Biochemist: The target is ribosome-binding factor A from Thermoleophilia: MRRVNEAVREVLSTRITEDLKDPRIGFVTVTAVETSPDLRRARVYVSVLGDEAERERTLAGLRSAHGLLQRALAEELHLKRTPTLEFVYDASIDRSLRLQGLISGVRRGREGDER

The starting design is an 82-residue minibinder: MSTRERMEDMREIFPMQFARTLRTFLRLSREIREAGREGDPEEAEELLELTFREFMMHVSHNLRIFMRGEREAEEELRREEQ

Where do they meet?

Structural biologist: Two binder helices cover the target's loop residues Phe27 and Leu49, reaching neighbouring strands and helices. All structures and effects of sequence changes here are computed, not measured.

Biochemist: We compare each round with the incumbent, the best design so far. First, binder arginine 68, salt-bridged to target Glu10, changes to methionine. How does predicted binding stack up?

Structural biologist: Roughly level, so the incumbent stays. Met68 makes no lasting contact, suggesting that bridge contributes little.

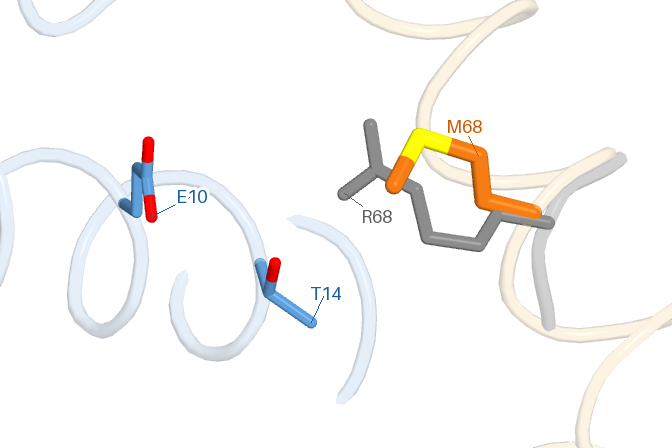
Arginine 68 to methionine near target Glu10 and Thr14, with the old side chain gray, the new orange and the target blue. Only one of the repeated predictions is pictured each time, with dashes for its possible hydrogen bonds; the description keeps to bonds found in a majority of the models.

Biochemist: Next is glutamine 17 to isoleucine. The glutamine hydrogen-bonds to the target's Leu20 backbone and rests against Gly26 and Phe27. Is the variant predicted to outperform the incumbent?

Structural biologist: No, it underperforms. Isoleucine keeps the packing, but its hydrocarbon side chain cannot make the hydrogen bond, which probably explains the loss.

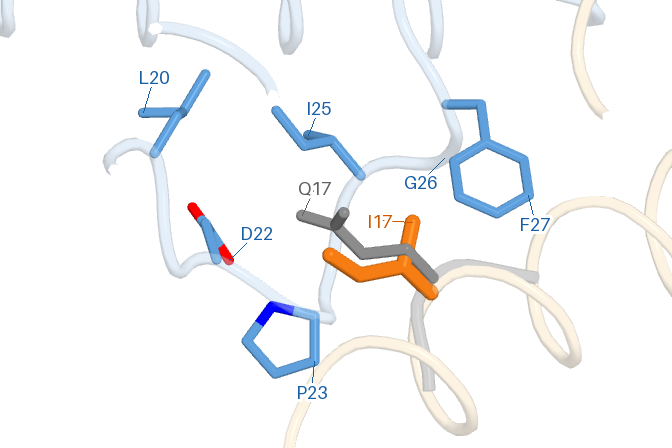
Glutamine 17 to isoleucine, with target Leu20, Gly26 and Phe27.

Biochemist: Take aspartate 9 to phenylalanine, glutamate 38 to arginine and asparagine 62 to arginine. Asp9 pairs with target Lys21, and Glu38 has no stable partner. Asn62 touches target Phe27 and hydrogen-bonds to Thr17 and the Val28 backbone. Does modelled binding weaken?

Structural biologist: Yes. Phe9 touches Lys21 without the salt bridge, and Arg38 grazes target Ile103. Arg62 keeps the Thr17 bond, but both it and binder Gln17 lose their bonds to the target backbone. Any of these losses could contribute.

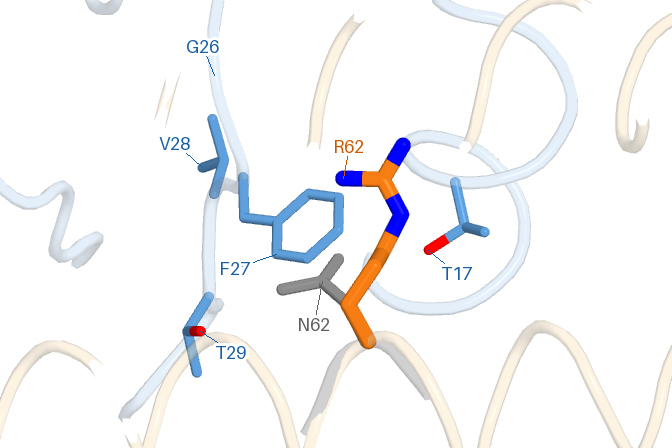
Asparagine 62 to arginine, with target Thr17, Phe27 and Val28.

Biochemist: How does changing only that hydrogen-bonding asparagine 62 to phenylalanine compare?

Structural biologist: It is predicted to fall behind. The ring touches target Phe27 but makes neither hydrogen bond, so this spot seems to need a small polar group.

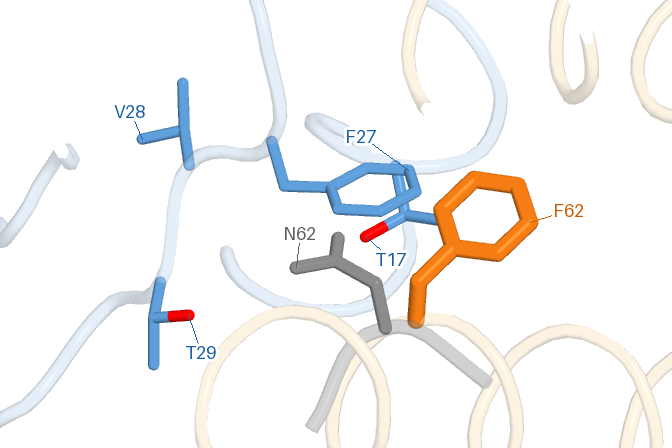
Asparagine 62 to phenylalanine, with target Thr17, Phe27 and Val28.

Biochemist: Now glutamate 43 to leucine, histidine 58 to aspartate and histidine 61 to phenylalanine. Glu43 pairs with target Arg98 and Arg108. His58 hydrogen-bonds to target Thr29, Ser47 and the Leu49 backbone, while His61 touches Thr29. Is stronger binding expected?

Structural biologist: No, far weaker, with no reliable placement of the binder. Burying a charge at position 58 could be costly, but the three effects cannot be separated.

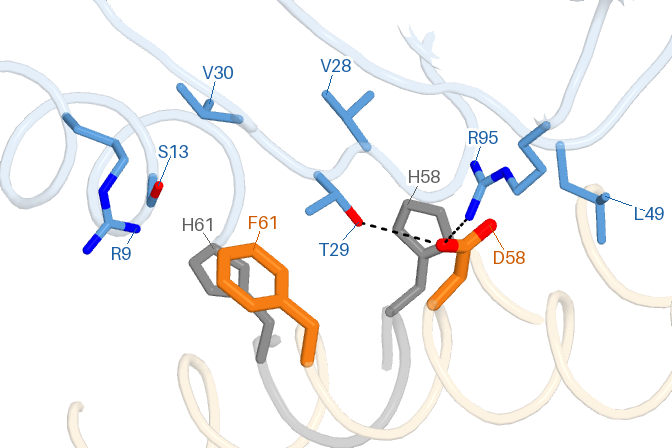
Histidine 58 to aspartate and histidine 61 to phenylalanine, with target Thr29 and Leu49.

Biochemist: Consider alanine 19 to arginine, threonine 24 to valine and alanine 73 to aspartate. Only Thr24 touches the target, at Leu49. Is the binder predicted to become less sticky?

Structural biologist: No, stickier, and all three changes enter the incumbent. Val24 meets target Leu49 and Glu54, while Arg19 and Asp73 have no steady partners. Binder Ile13 also gains contact with target Asp19 and Leu20. Valine may suit its leucine neighbour better than polar threonine does, though its effect isn't isolated.

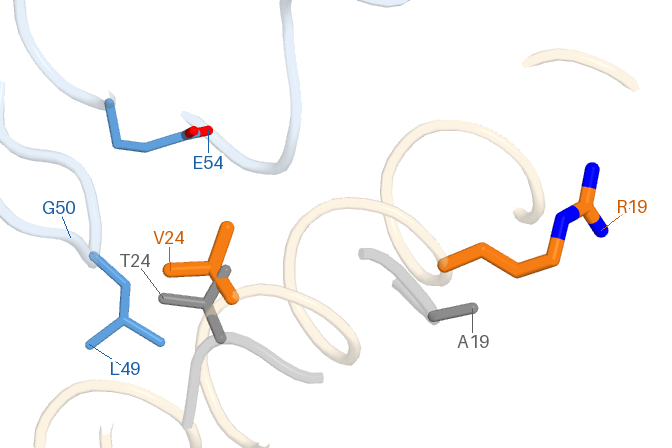
Threonine 24 to valine and alanine 19 to arginine, with target Leu49, Gly50 and Glu54.

Biochemist: Next come threonine 21 to isoleucine, leucine 28 to threonine and glutamate 43 to aspartate. Thr21 hydrogen-bonds to the target's Phe27 backbone, Leu28 covers target Leu49 and Gly50, and Glu43 pairs with target Arg98. Where does the prediction land?

Structural biologist: Far behind. Ile21 touches Phe27 and Leu49 without the hydrogen bond, Thr28 and Asp43 lose contact, and binder Phe25 leaves Leu49. Losing the hydroxyl and shortening two side chains may together loosen the interface.

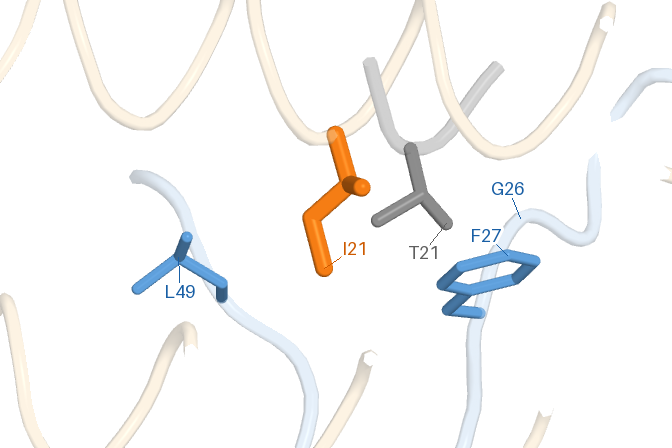
Threonine 21 to isoleucine, with target Gly26, Phe27 and Leu49.

Biochemist: What about phenylalanine 14 to tyrosine, threonine 21 to glutamine and glutamate 43 to aspartate? The first two contact target Phe27, the third Arg98. Does this beat the incumbent?

Structural biologist: No, predicted binding is far worse. Yet Tyr14 keeps the packing, Gln21 the backbone bond and Asp43 the salt bridge. Binder His58 loses contact with target Leu49, but the contacts don't readily explain so large a drop.

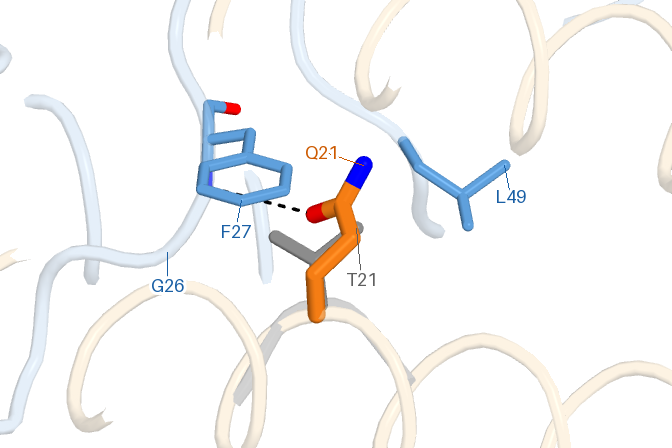
Threonine 21 to glutamine, with target Gly26, Phe27 and Leu49.

Biochemist: Does phenylalanine 14 to tyrosine alone, beside target Phe27, loosen the modelled grip?

Structural biologist: Yes, though less than the triple change. The ring still meets Phe27, so contacts give no explanation. Perhaps the added hydroxyl is poorly accommodated.

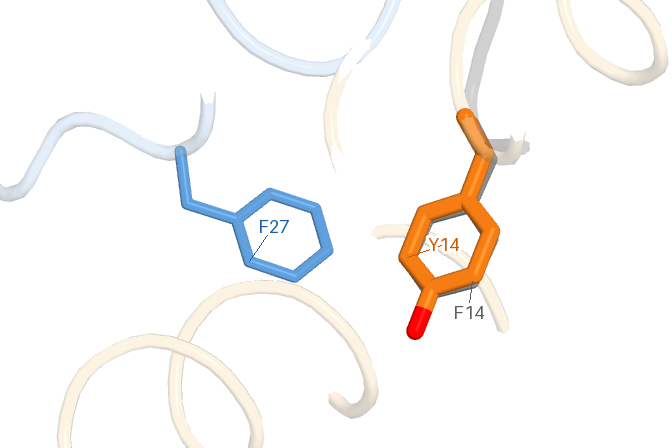
Phenylalanine 14 to tyrosine, with target Phe27.

Biochemist: Now glutamate 38 to arginine, glutamate 43 to aspartate and isoleucine 65 to valine. In this incumbent, the glutamates pair with target Arg110 and Arg98 respectively, and Ile65 touches target Ser13 and Thr17. How does it compare?

Structural biologist: It is predicted to trail. Asp43 keeps its bridge, Val65 trades Thr17 for target Thr14, and Arg38 faces the like charge of Arg110. That repulsion is one plausible contributor.

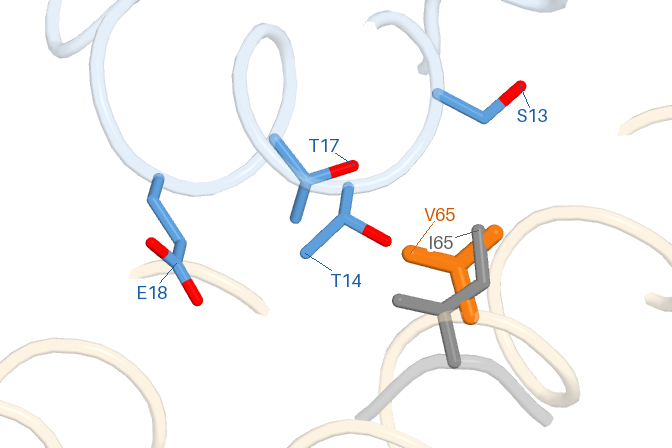
Isoleucine 65 to valine, with target Ser13, Thr14 and Thr17.

Biochemist: Take arginine 20 to leucine, glutamate 43 to proline and histidine 58 to asparagine. Arg20 lies along target Arg24 to Gly26 and pairs with target Glu54. Glu43 and His58 engage target Arg98 and Thr29 respectively. Does computed binding improve?

Structural biologist: No, it falls sharply, leaving no trustworthy arrangement to inspect. Proline may disrupt the second helix, while leucine cannot form arginine's salt bridge and asparagine lacks histidine's ring.

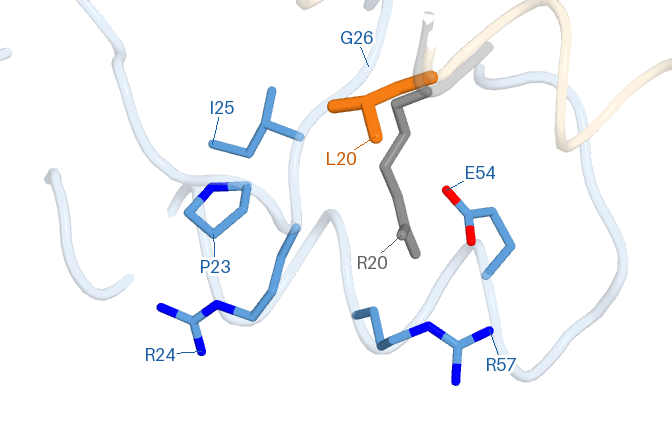
Arginine 20 to leucine, overlaid on the incumbent's pose, with target Arg24, Gly26 and Glu54.

Biochemist: Next are phenylalanine 18 to tyrosine, leucine 47 to alanine and histidine 58 to alanine. On the target, the first touches Phe27, the second Arg98 and Leu99, and the third Thr29 and Ser47 to Leu49. Is a less sticky binder expected?

Structural biologist: Yes, much less sticky, and its position becomes uncertain. The alanines probably remove useful packing, and tyrosine brings a hydroxyl to a nonpolar contact. No single change can be blamed.

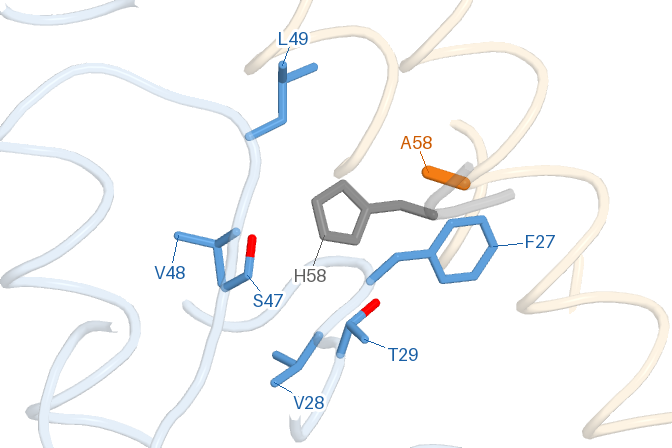
Histidine 58 to alanine, overlaid on the incumbent's pose, with target Thr29, Ser47 and Leu49.

Biochemist: How does arginine 78 to glutamate stack up? The arginine has no regular target contact.

Structural biologist: Roughly level in predicted binding, so it isn't kept. Glutamate finds no partner either, which probably explains why reversing the charge matters little.

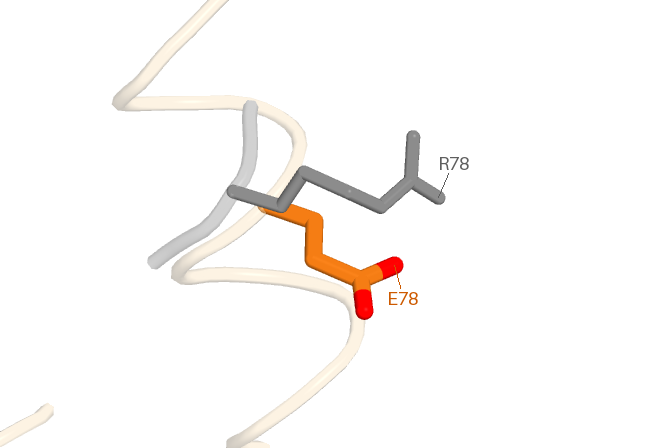
Arginine 78 to glutamate, with no target residue close enough to show.

Biochemist: Consider isoleucine 13 to methionine, glutamate 43 to aspartate and leucine 47 to tyrosine. Ile13 rests on target Asp19, Leu20 and Lys21, and the other two meet target Arg98. Is it predicted to outperform the incumbent?

Structural biologist: No, it does far worse. Met13 retains only Lys21 and Asp43 loses contact, although Tyr47 gains a hydrogen bond to the Arg98 backbone. Binder Gln17 also loses a bond to the target's Ile16 backbone. The losses apparently outweigh the gain.

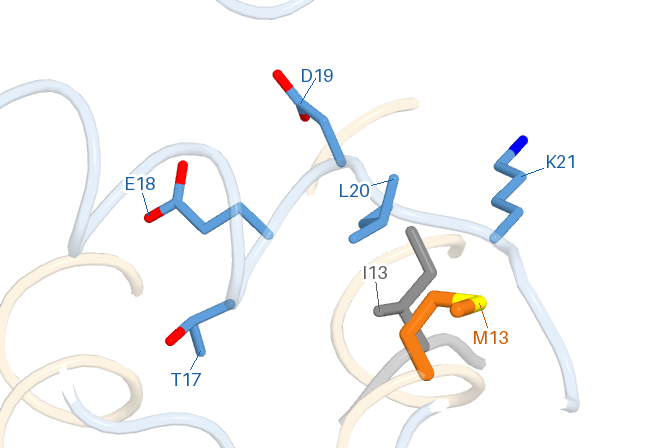
Isoleucine 13 to methionine, with target Asp19, Leu20 and Lys21.

Biochemist: Now histidine 58 to threonine alone. The histidine bonds to target Thr29 and lies against Ser47, Val48 and Leu49. Does predicted affinity drop?

Structural biologist: Yes. Threonine gives up all those contacts and touches only target Phe27. It seems too short to span the two strands as histidine does.

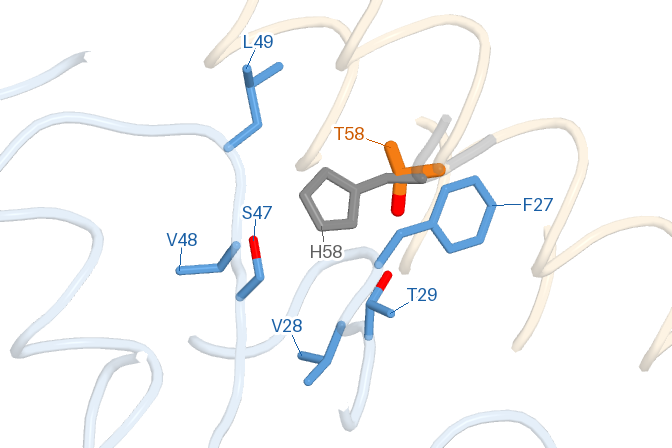
Histidine 58 to threonine, with target Phe27, Thr29, Ser47 and Leu49.

Biochemist: How does proline 15 to glycine compare? The proline sits in the first helix without a steady target partner.

Structural biologist: It comes out ahead in the prediction and becomes the incumbent. Gly15 has no partner either, but binder Glu12 now touches target Lys21, and binder Arg27 no longer sits close to target Arg57. Replacing proline restores a backbone hydrogen-bond donor, which may let the helix settle.

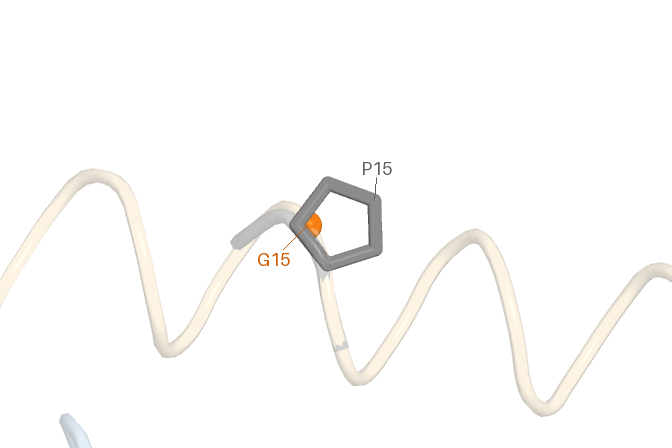
Proline 15 to glycine, with no target residue close enough to show.

Biochemist: Next come methionine 10 to arginine, glutamate 54 to lysine and arginine 78 to glutamate. Met10 touches target Glu18, binder Glu54 touches target Leu49 and pairs with Arg95, and binder Arg78 is free. Is binding expected to improve?

Structural biologist: Yes, and all three are kept. Arg10 adds a salt bridge to Glu18. Lys54 pairs with target Asp94, hydrogen-bonds to Tyr89 and the Val48 backbone, and lies against Leu49 and Ile93, despite target Arg55 nearby. Since Glu78 alone made little difference, the new positive charges are the likelier cause, though their shares are unknown.

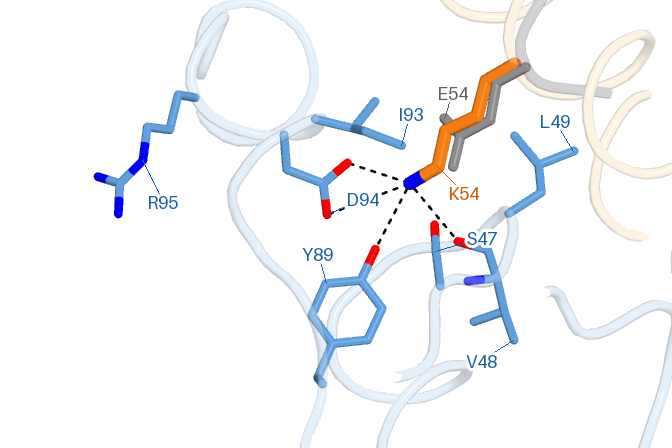
Glutamate 54 to lysine, with target Val48, Tyr89, Ile93 and Asp94.

Biochemist: Take phenylalanine 55 to tyrosine, methionine 57 to histidine and asparagine 62 to tryptophan. The first two touch target Leu49 and Ile93 respectively, and Asn62 bonds to target Thr17 and Val28. Does the modelled binder become less sticky?

Structural biologist: Yes, by a wide margin. Tyr55 keeps Leu49, but His57 loses contact, Trp62 packs without either hydrogen bond, and binder Phe14 leaves target Phe27. This fits the earlier trouble with bulk at position 62, although the other changes may contribute.

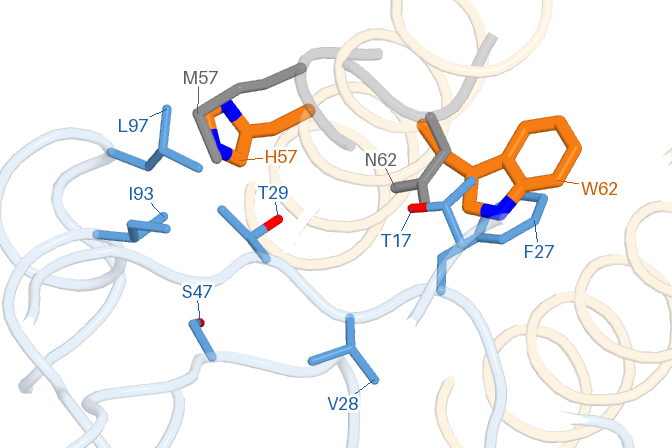
Asparagine 62 to tryptophan and methionine 57 to histidine, with target Thr17, Phe27, Val28 and Ile93.

Biochemist: Which design is best overall?

Structural biologist: The incumbent carrying Arg10, Gly15, Arg19, Val24, Lys54, Asp73 and Glu78. Its interface is confidently modelled, and it is predicted to bind far better than the start: MSTRERMEDRREIFGMQFRRTLRVFLRLSREIREAGREGDPEEAEELLELTFRKFMMHVSHNLRIFMRGEREDEEELEREEQ

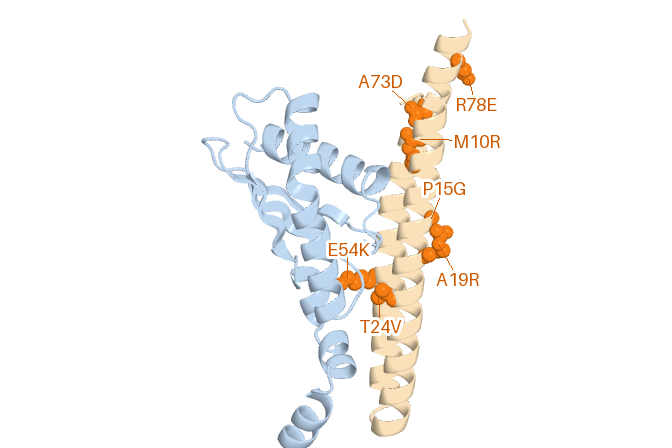
The final complex, with the target pale blue, the binder pale orange and side chains that differ from the start as orange spheres.

Biochemist: So what does this target want from a binder?

Structural biologist: The predictions favor nonpolar cover for two target residues: Phe27, by binder Phe14, Phe18 and Val59, and Leu49, by binder Val24, Phe25, Leu28 and Phe55. Around these they favor well-fitted hydrogen-bonding side chains. Single changes support binder Gln17, His58 and Asn62, while support for Thr21 comes from combined changes. Positive residues at binder positions 10 and 54, facing target Glu18 and Asp94, look helpful together.

On the binder, the predictions argue against proline at 15, tyrosine at 14, a short side chain at 58, bulk at 62, and trading hydrogen bonds to the target's backbone for hydrophobic packing alone.